Biochemist: This site on a YdhG-like domain-containing protein from unclassified Acidobacteriota has hydrophobic strands bordered by loops rich in basic and polar residues. How does a helical minibinder cover the greasy part while accommodating the rim?

The target is MTKPPAELLEFLHRYDPAIQSLALGLRKVVHEEMAPCHEYIFEMRSKVVLVYGATERVIRDGICIIGVFAKHVNLAFQHGTDLEDRSGVLKGTGKAMRHLSLKKLSELDRPEIRAYLRQARKRAGLRRLRRPTADAVVTRVKVKSPARRTRGGPPTFYRLS

The starting binder is SRQEREYERILDVYERGEEQEPDPEEDERALEAAQRLYRELDAEGGANVGLLALVRALIYLFVMRRDEREEREREKKEKKKTGKGKKK

The predicted pose of the binder on its target:
């Protein structure tokens, strides 16, 4: 299991320790269920957001999003209306996106979280690896606004190393 | 670039709504602008993967804020309607 990127830990530092642990714990669960995939980590001015997709074009092939808020962490599914939700746990009123909110680490043990992730991966056509490894998730971390570094190319991302 | 400036402008709307009570109409206009920007970037082949992903994240944030507001408004109407704590 690969350590979280140093930049992600720095981004999370502004949050209460319980939220930091919850965000990292949820990230671990997502990695375990979604690998292989692509992960983009953004520090937006007031929020930390992790976006997951099947290819490096995470938006076109987007699957789910972790949003880190002051008092909770959301797991959102771009095509959440396609997920089986017998207990009515998923929230949202939009056309496709649904989400759930987690407030404490123990909620990561709820079996529906992994069930939703498996369904979302299956919908996206991703093959589940036999045993996920840290190499199976390609992570990009955005530490700067695209506007700061816009000379002739895509926004600057730091690779993990 | 113009697309990066538009992203920053939309982000500014989102962040103002975090500092003070958001204006739902302004939020909806910003969400629509973000969706237009997404479609524009996608129609150009999606080569700017980083900006595309940022715009997606911003769309997500506006949708979450709208969903939370609508949930609060529904709960307030239920409480006013019943007055007794009973749900229909």

Structural biologist: We can compare each mutant with the running best. All structures and effects on binding here come from computation, not experiment.

Biochemist: What does Y7F+E18Q do in the binder's helix 1?

Structural biologist: Y7 rests against target M44, and E18 forms a salt bridge with target K47. The modelled interface deteriorates sharply. F7 has no lasting contact, and Q18 only grazes target S46 and K47. Lost packing and lost charge pairing could both contribute.

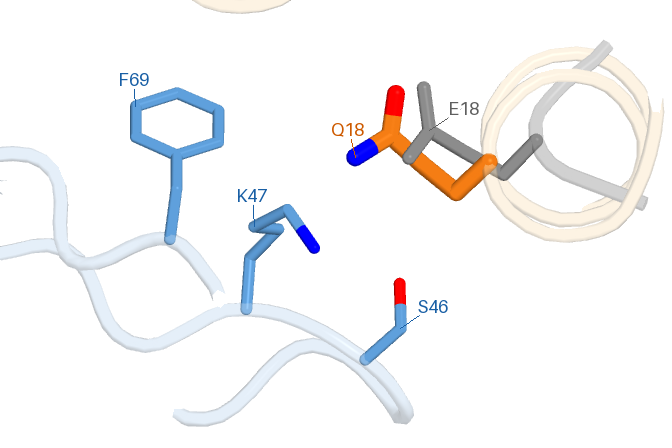
E18Q beside target S46, K47 and F69, with the old side chain gray, the new one orange and target residues blue. Here and below, any dashes link polar atoms that lie close in one sampled model; the text goes by what most predictions agree on, which may be fewer bonds.

Biochemist: And Y60D, in helix 3?

Structural biologist: Y60 lies against target I65, G67, A76 and M97. Aspartate is predicted to be strongly deleterious, leaving no reliable binding arrangement. A short carboxylate probably suits this nonpolar patch poorly, since burying a charge means stripping away its water.

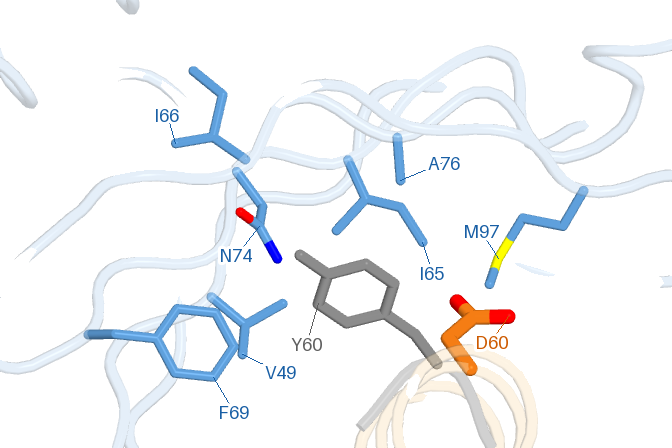
Y60D among target V49, I65, F69, A76 and M97.

Biochemist: What about E15D+G50L?

Structural biologist: E15, in helix 1, touches target R45 and hydrogen-bonds to S46; loop residue G50 skims target F42 and F157. The mutant underperforms in silico. D15 pairs with target R45 but loses the S46 bonds, while L50 meets target F42 and K142. Binder L61 also leaves target V49, so the gains apparently fail to cover the losses.

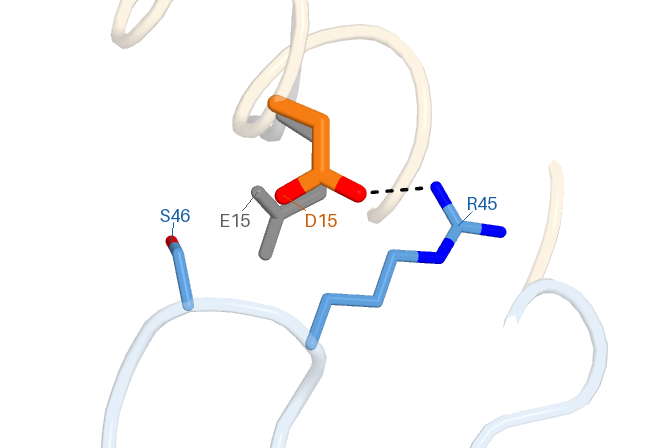
E15D beside target R45 and S46.

Biochemist: How does D42S+Y60N fare?

Structural biologist: D42, in helix 2, forms a salt bridge with target R60, and Y60 covers the nonpolar patch. The pair is computed to be highly unfavorable, and the binder cannot be placed with confidence. Asparagine may be too small and polar, though removing the acid could also matter.

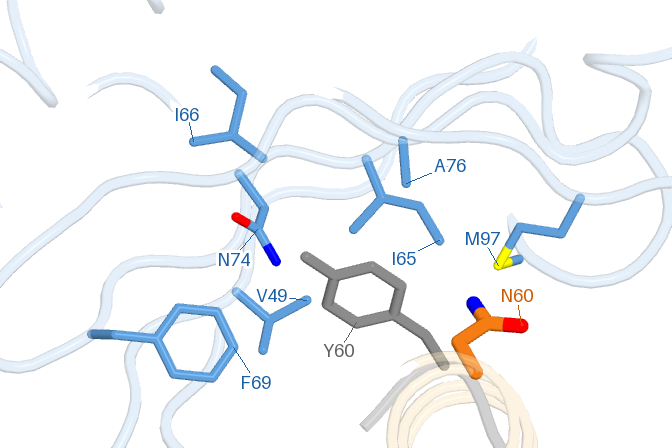
Y60N among target I65, F69, N74, A76 and M97.

Biochemist: And L52M+Y60K, both in helix 3?

Structural biologist: L52 touches target I59, while Y60 sits over target I65 and A76. This mutant underperforms badly in silico, with no dependable pose. Placing a charge on the patch is a plausible cause, but methionine's part is unresolved.

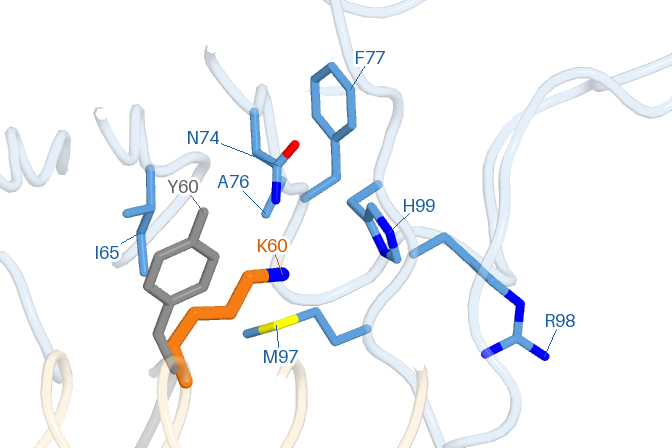
Y60K laid onto the earlier design's pose, near target I65, N74, A76 and M97.

Biochemist: What happens with A53F+R56K in that helix?

Structural biologist: A53 nestles against target Y40 and F42, and R56 against target I59. The modelled interface deteriorates greatly, and no convincing complex emerges. Phenylalanine might crowd a space suited to a methyl group, although neither substitution is isolated.

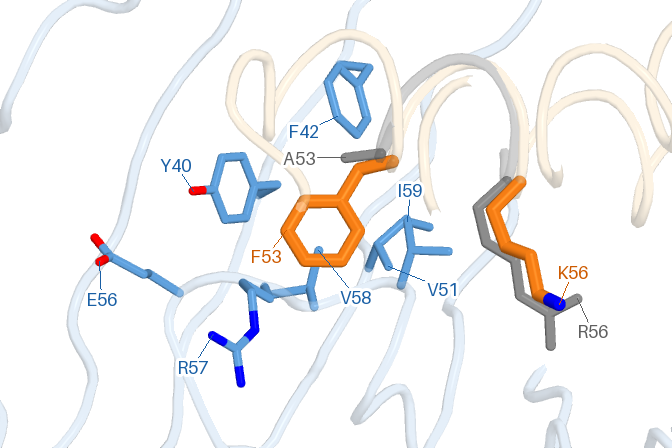
A53F+R56K laid onto the earlier design's pose, near target Y40, F42 and I59.

Biochemist: What about R56P?

Structural biologist: It replaces that same arginine against target I59, and is predicted to be beneficial, becoming the running best. P56 keeps the contact, while binder E4 gains target P154 and binder A53 gains target F157. A compact, uncharged ring may suit this hydrophobic spot in a basic loop, despite proline's tendency to disturb helices.

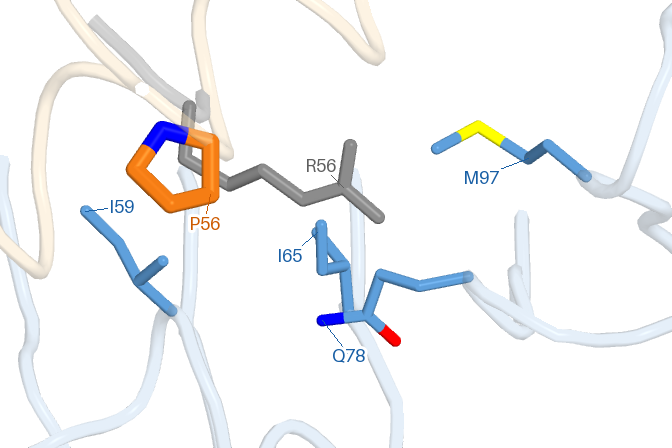
R56P near target I59, I65, Q78 and M97.

Biochemist: With P56 in place, what does E15Y+Y60F do?

Structural biologist: E15 now touches target M44 and R45 and hydrogen-bonds to the R45 and S46 loop; Y60 contacts target I65, A76 and M97. The modelled interface improves greatly, and both substitutions carry forward. Y15 keeps the packing without the hydrogen bonds, while F60 adds target V49, G67 and F69. Removing the hydroxyl probably lets the ring settle into the patch, though this pair alone cannot assign credit.

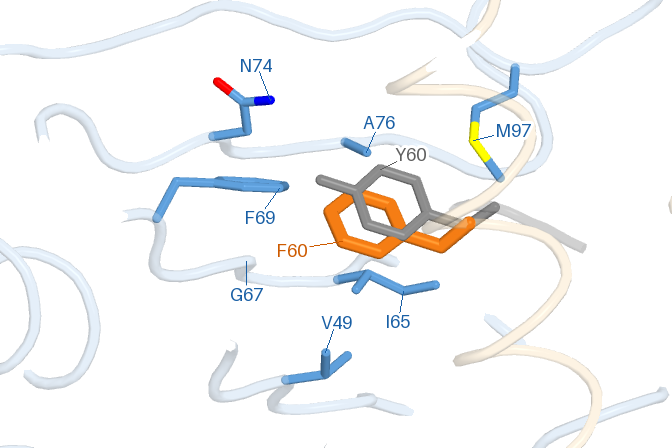
Y60F among target V49, I65, G67, F69, A76 and M97.

Biochemist: How about Y38M+F60L?

Structural biologist: Y38, in helix 2, touches target I59 and hydrogen-bonds to its backbone; F60 spans the patch. The combination is predicted to be strongly deleterious. M38 keeps the packing without the bond, and L60 retains only target I65, A76 and M97. Hydrophobicity without the ring's breadth may be insufficient.

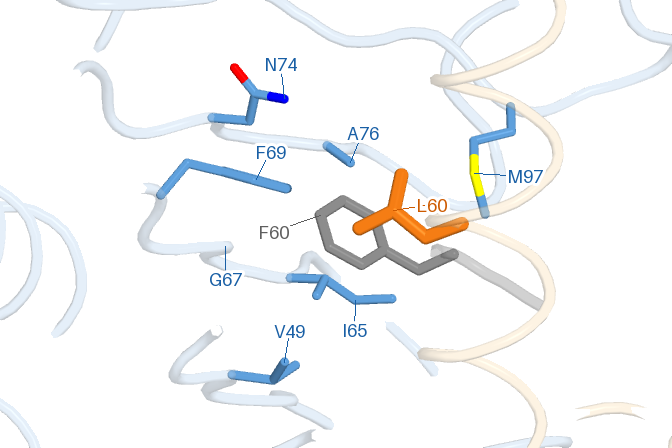
F60L among target V49, I65, F69, A76 and M97.

Biochemist: And Y15E+F60V?

Structural biologist: Y15 leans on target M44 and R45, and F60 reaches from target V49 to M97. The result is computed to be very unfavorable. E15 holds only target R45, and V60 only target I65. Binder A57 and L61 also lose contacts, suggesting that the core is underfilled.

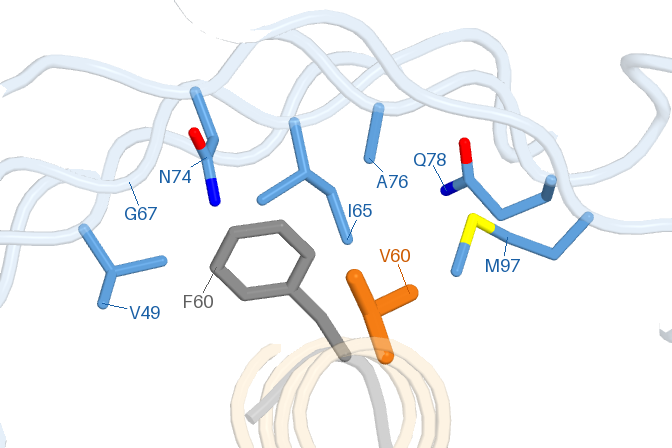
F60V near target V49, I65, A76 and M97.

Biochemist: What does Y15I+L58G give?

Structural biologist: Both Y15 and helix 3's L58 touch target M44, with Y15 also on target R45. The mutant underperforms in silico. I15 keeps just R45, and G58 makes no persistent contact. Uncovering the methionine is a likely cost, and glycine may also loosen the helix.

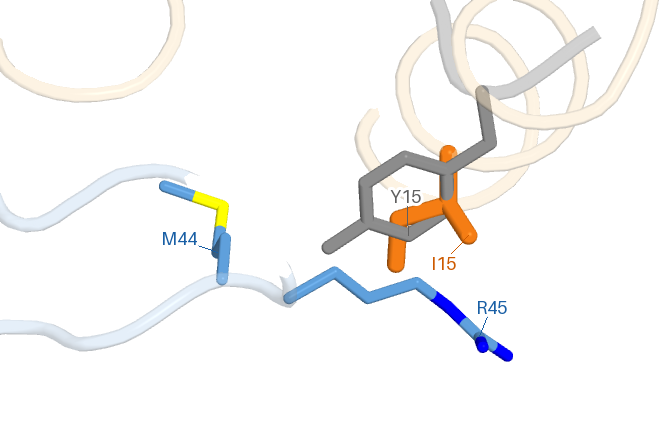
Y15I beside target M44 and R45.

Biochemist: And E4R+F60L?

Structural biologist: E4, in helix 1, has no stable partner in the running best, whereas F60 fills the patch. The modelled interface deteriorates sharply. R4 finds no partner either, the binder shifts, and L60 touches only target A76 and M97. Leucine's reduced coverage is again the likelier explanation, although the charge reversal could contribute.

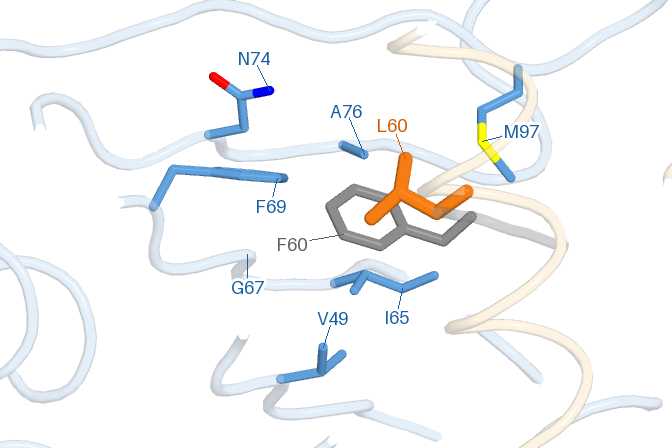
F60L with target V49, I65, G67, F69, A76 and M97.

Biochemist: What about V49P, in the binder's loop?

Structural biologist: Binder V49 rests on target Y40. The substitution is predicted to be roughly neutral and is not kept. P49 has no consistent target contact, which suggests that the valine's packing is dispensable.

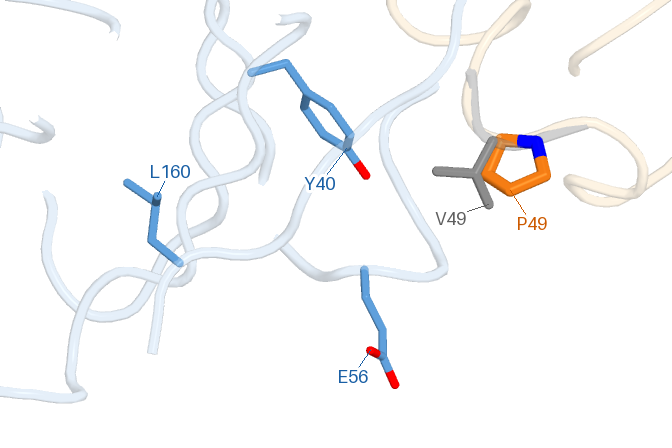
Binder V49P near target Y40, E56 and L160.

Biochemist: How does E18W+M64S fare?

Structural biologist: E18 hydrogen-bonds to target S46 and pairs with K47; M64, in helix 3, lies against target F69, N74 and H99. The mutant underperforms severely in silico, without a trustworthy pose. Removing a rim charge pair together with a long hydrophobic side chain probably costs too much.

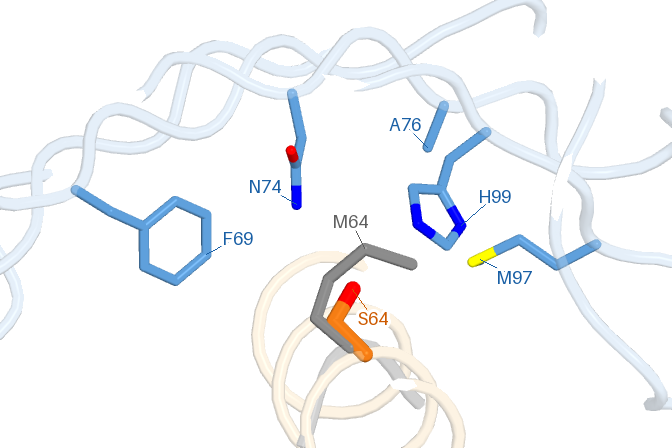
M64S laid onto the earlier design's pose, near target F69, N74 and H99.

Biochemist: And Y14W+L61A?

Structural biologist: Y14, in helix 1, just brushes target K47, while L61, in helix 3, contacts target M44, K47, V49 and F69. This is computed to be highly unfavorable. W14 reaches target M44 and K47, but A61 keeps only M44, and binder A53, L58 and M64 lose contacts. The added ring apparently cannot replace leucine's central packing.

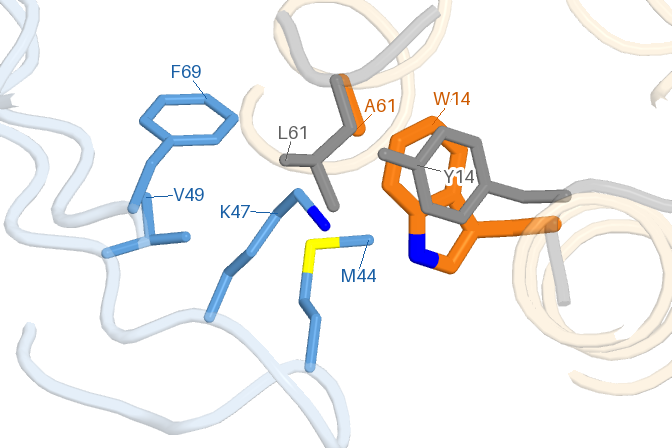
Y14W+L61A beside target M44, K47, V49 and F69.

Biochemist: What happens with E18K+A53S?

Structural biologist: E18 engages target S46 and K47, and A53 sits against target Y40 and F42. The pair is predicted to be deleterious. K18 puts positive charge beside target K47, S53 loses target F42, and helix 1's salt bridges to target R45 rearrange. Repulsion and a hydroxyl at an aromatic surface may each contribute.

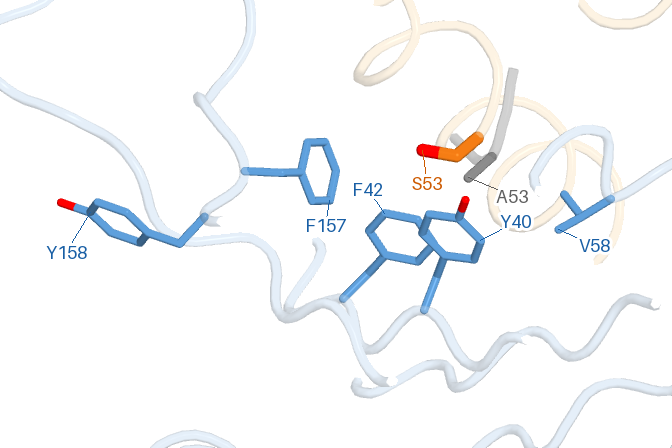
A53S near target Y40, F42, V58, F157 and Y158.

Biochemist: What about D42E+F60Y?

Structural biologist: D42 now pairs with target R57 and touches I59; F60 occupies the patch. The modelled interface deteriorates greatly. E42 scarcely reaches target R57. Y60 hydrogen-bonds to target N74, but both it and binder L61 lose target F69. That fits a preference for a ring without the hydroxyl, though the lost salt bridge confounds the comparison.

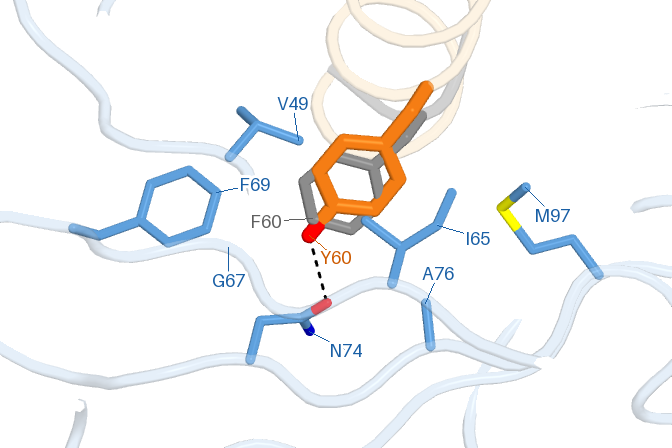
F60Y among target V49, I65, F69, N74, A76 and M97.

Biochemist: And Y38E+V49P?

Structural biologist: Y38 contacts target I59 and bonds to its backbone, while binder V49 touches target Y40. The mutant outperforms the running best in silico, and both substitutions stay. E38 still touches I59, without the bond, and P49 grazes target Y158. Since V49P alone is about neutral, Y38E probably supplies the gain, at least alongside proline. The contacts don't explain it, though an acid might suit this basic loop.

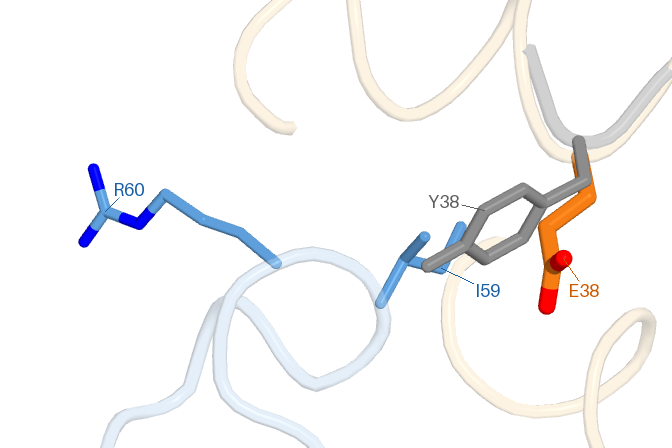
Y38E beside target I59 and R60.

Biochemist: Which design is best overall?

Structural biologist: The one carrying E15Y+Y38E+V49P+R56P+Y60F, which far outperforms the start in silico and has a confidently predicted interface.

Its sequence is SRQEREYERILDVYYRGEEQEPDPEEDERALEAAQRLERELDAEGGANPGLLALVPALIFLFVMRRDEREEREREKKEKKKTGKGKKK

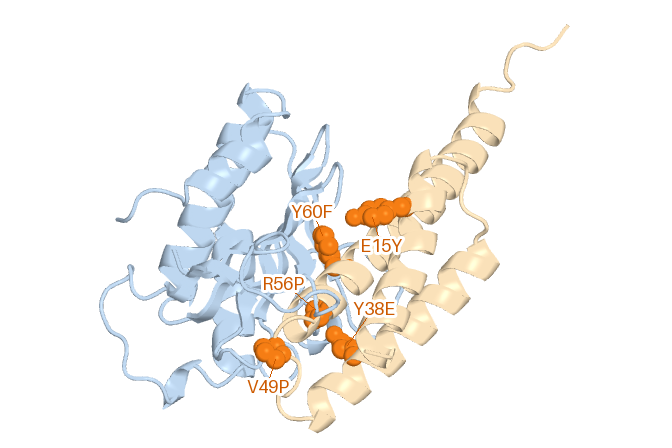
The whole final complex, with the target pale blue, the binder pale orange and side chains that differ from the start as orange spheres.

Biochemist: So what does this target want from a binder?

Structural biologist: The predictions favor a hydrophobic face on helix 3, centered on F60 over target V49, I65, G67, F69, A76 and M97, with sizeable nonpolar neighbors at L61 and M64. Binder Y15 and L58 cover target M44, small A53 fits against target Y40 and F42, and L52 and compact P56 meet target I59. At the rim they favor acids: binder E18 for target K47, binder D42 for target R57, and binder E38 beside target I59.

They argue against charged, polar or smaller aliphatic residues at binder position 60, and probably tyrosine too. Trimming L58, L61 or M64, making position 53 bulky or polar, and replacing E18 or D42 also look unfavorable, though those lessons come from paired substitutions and are less certain individually.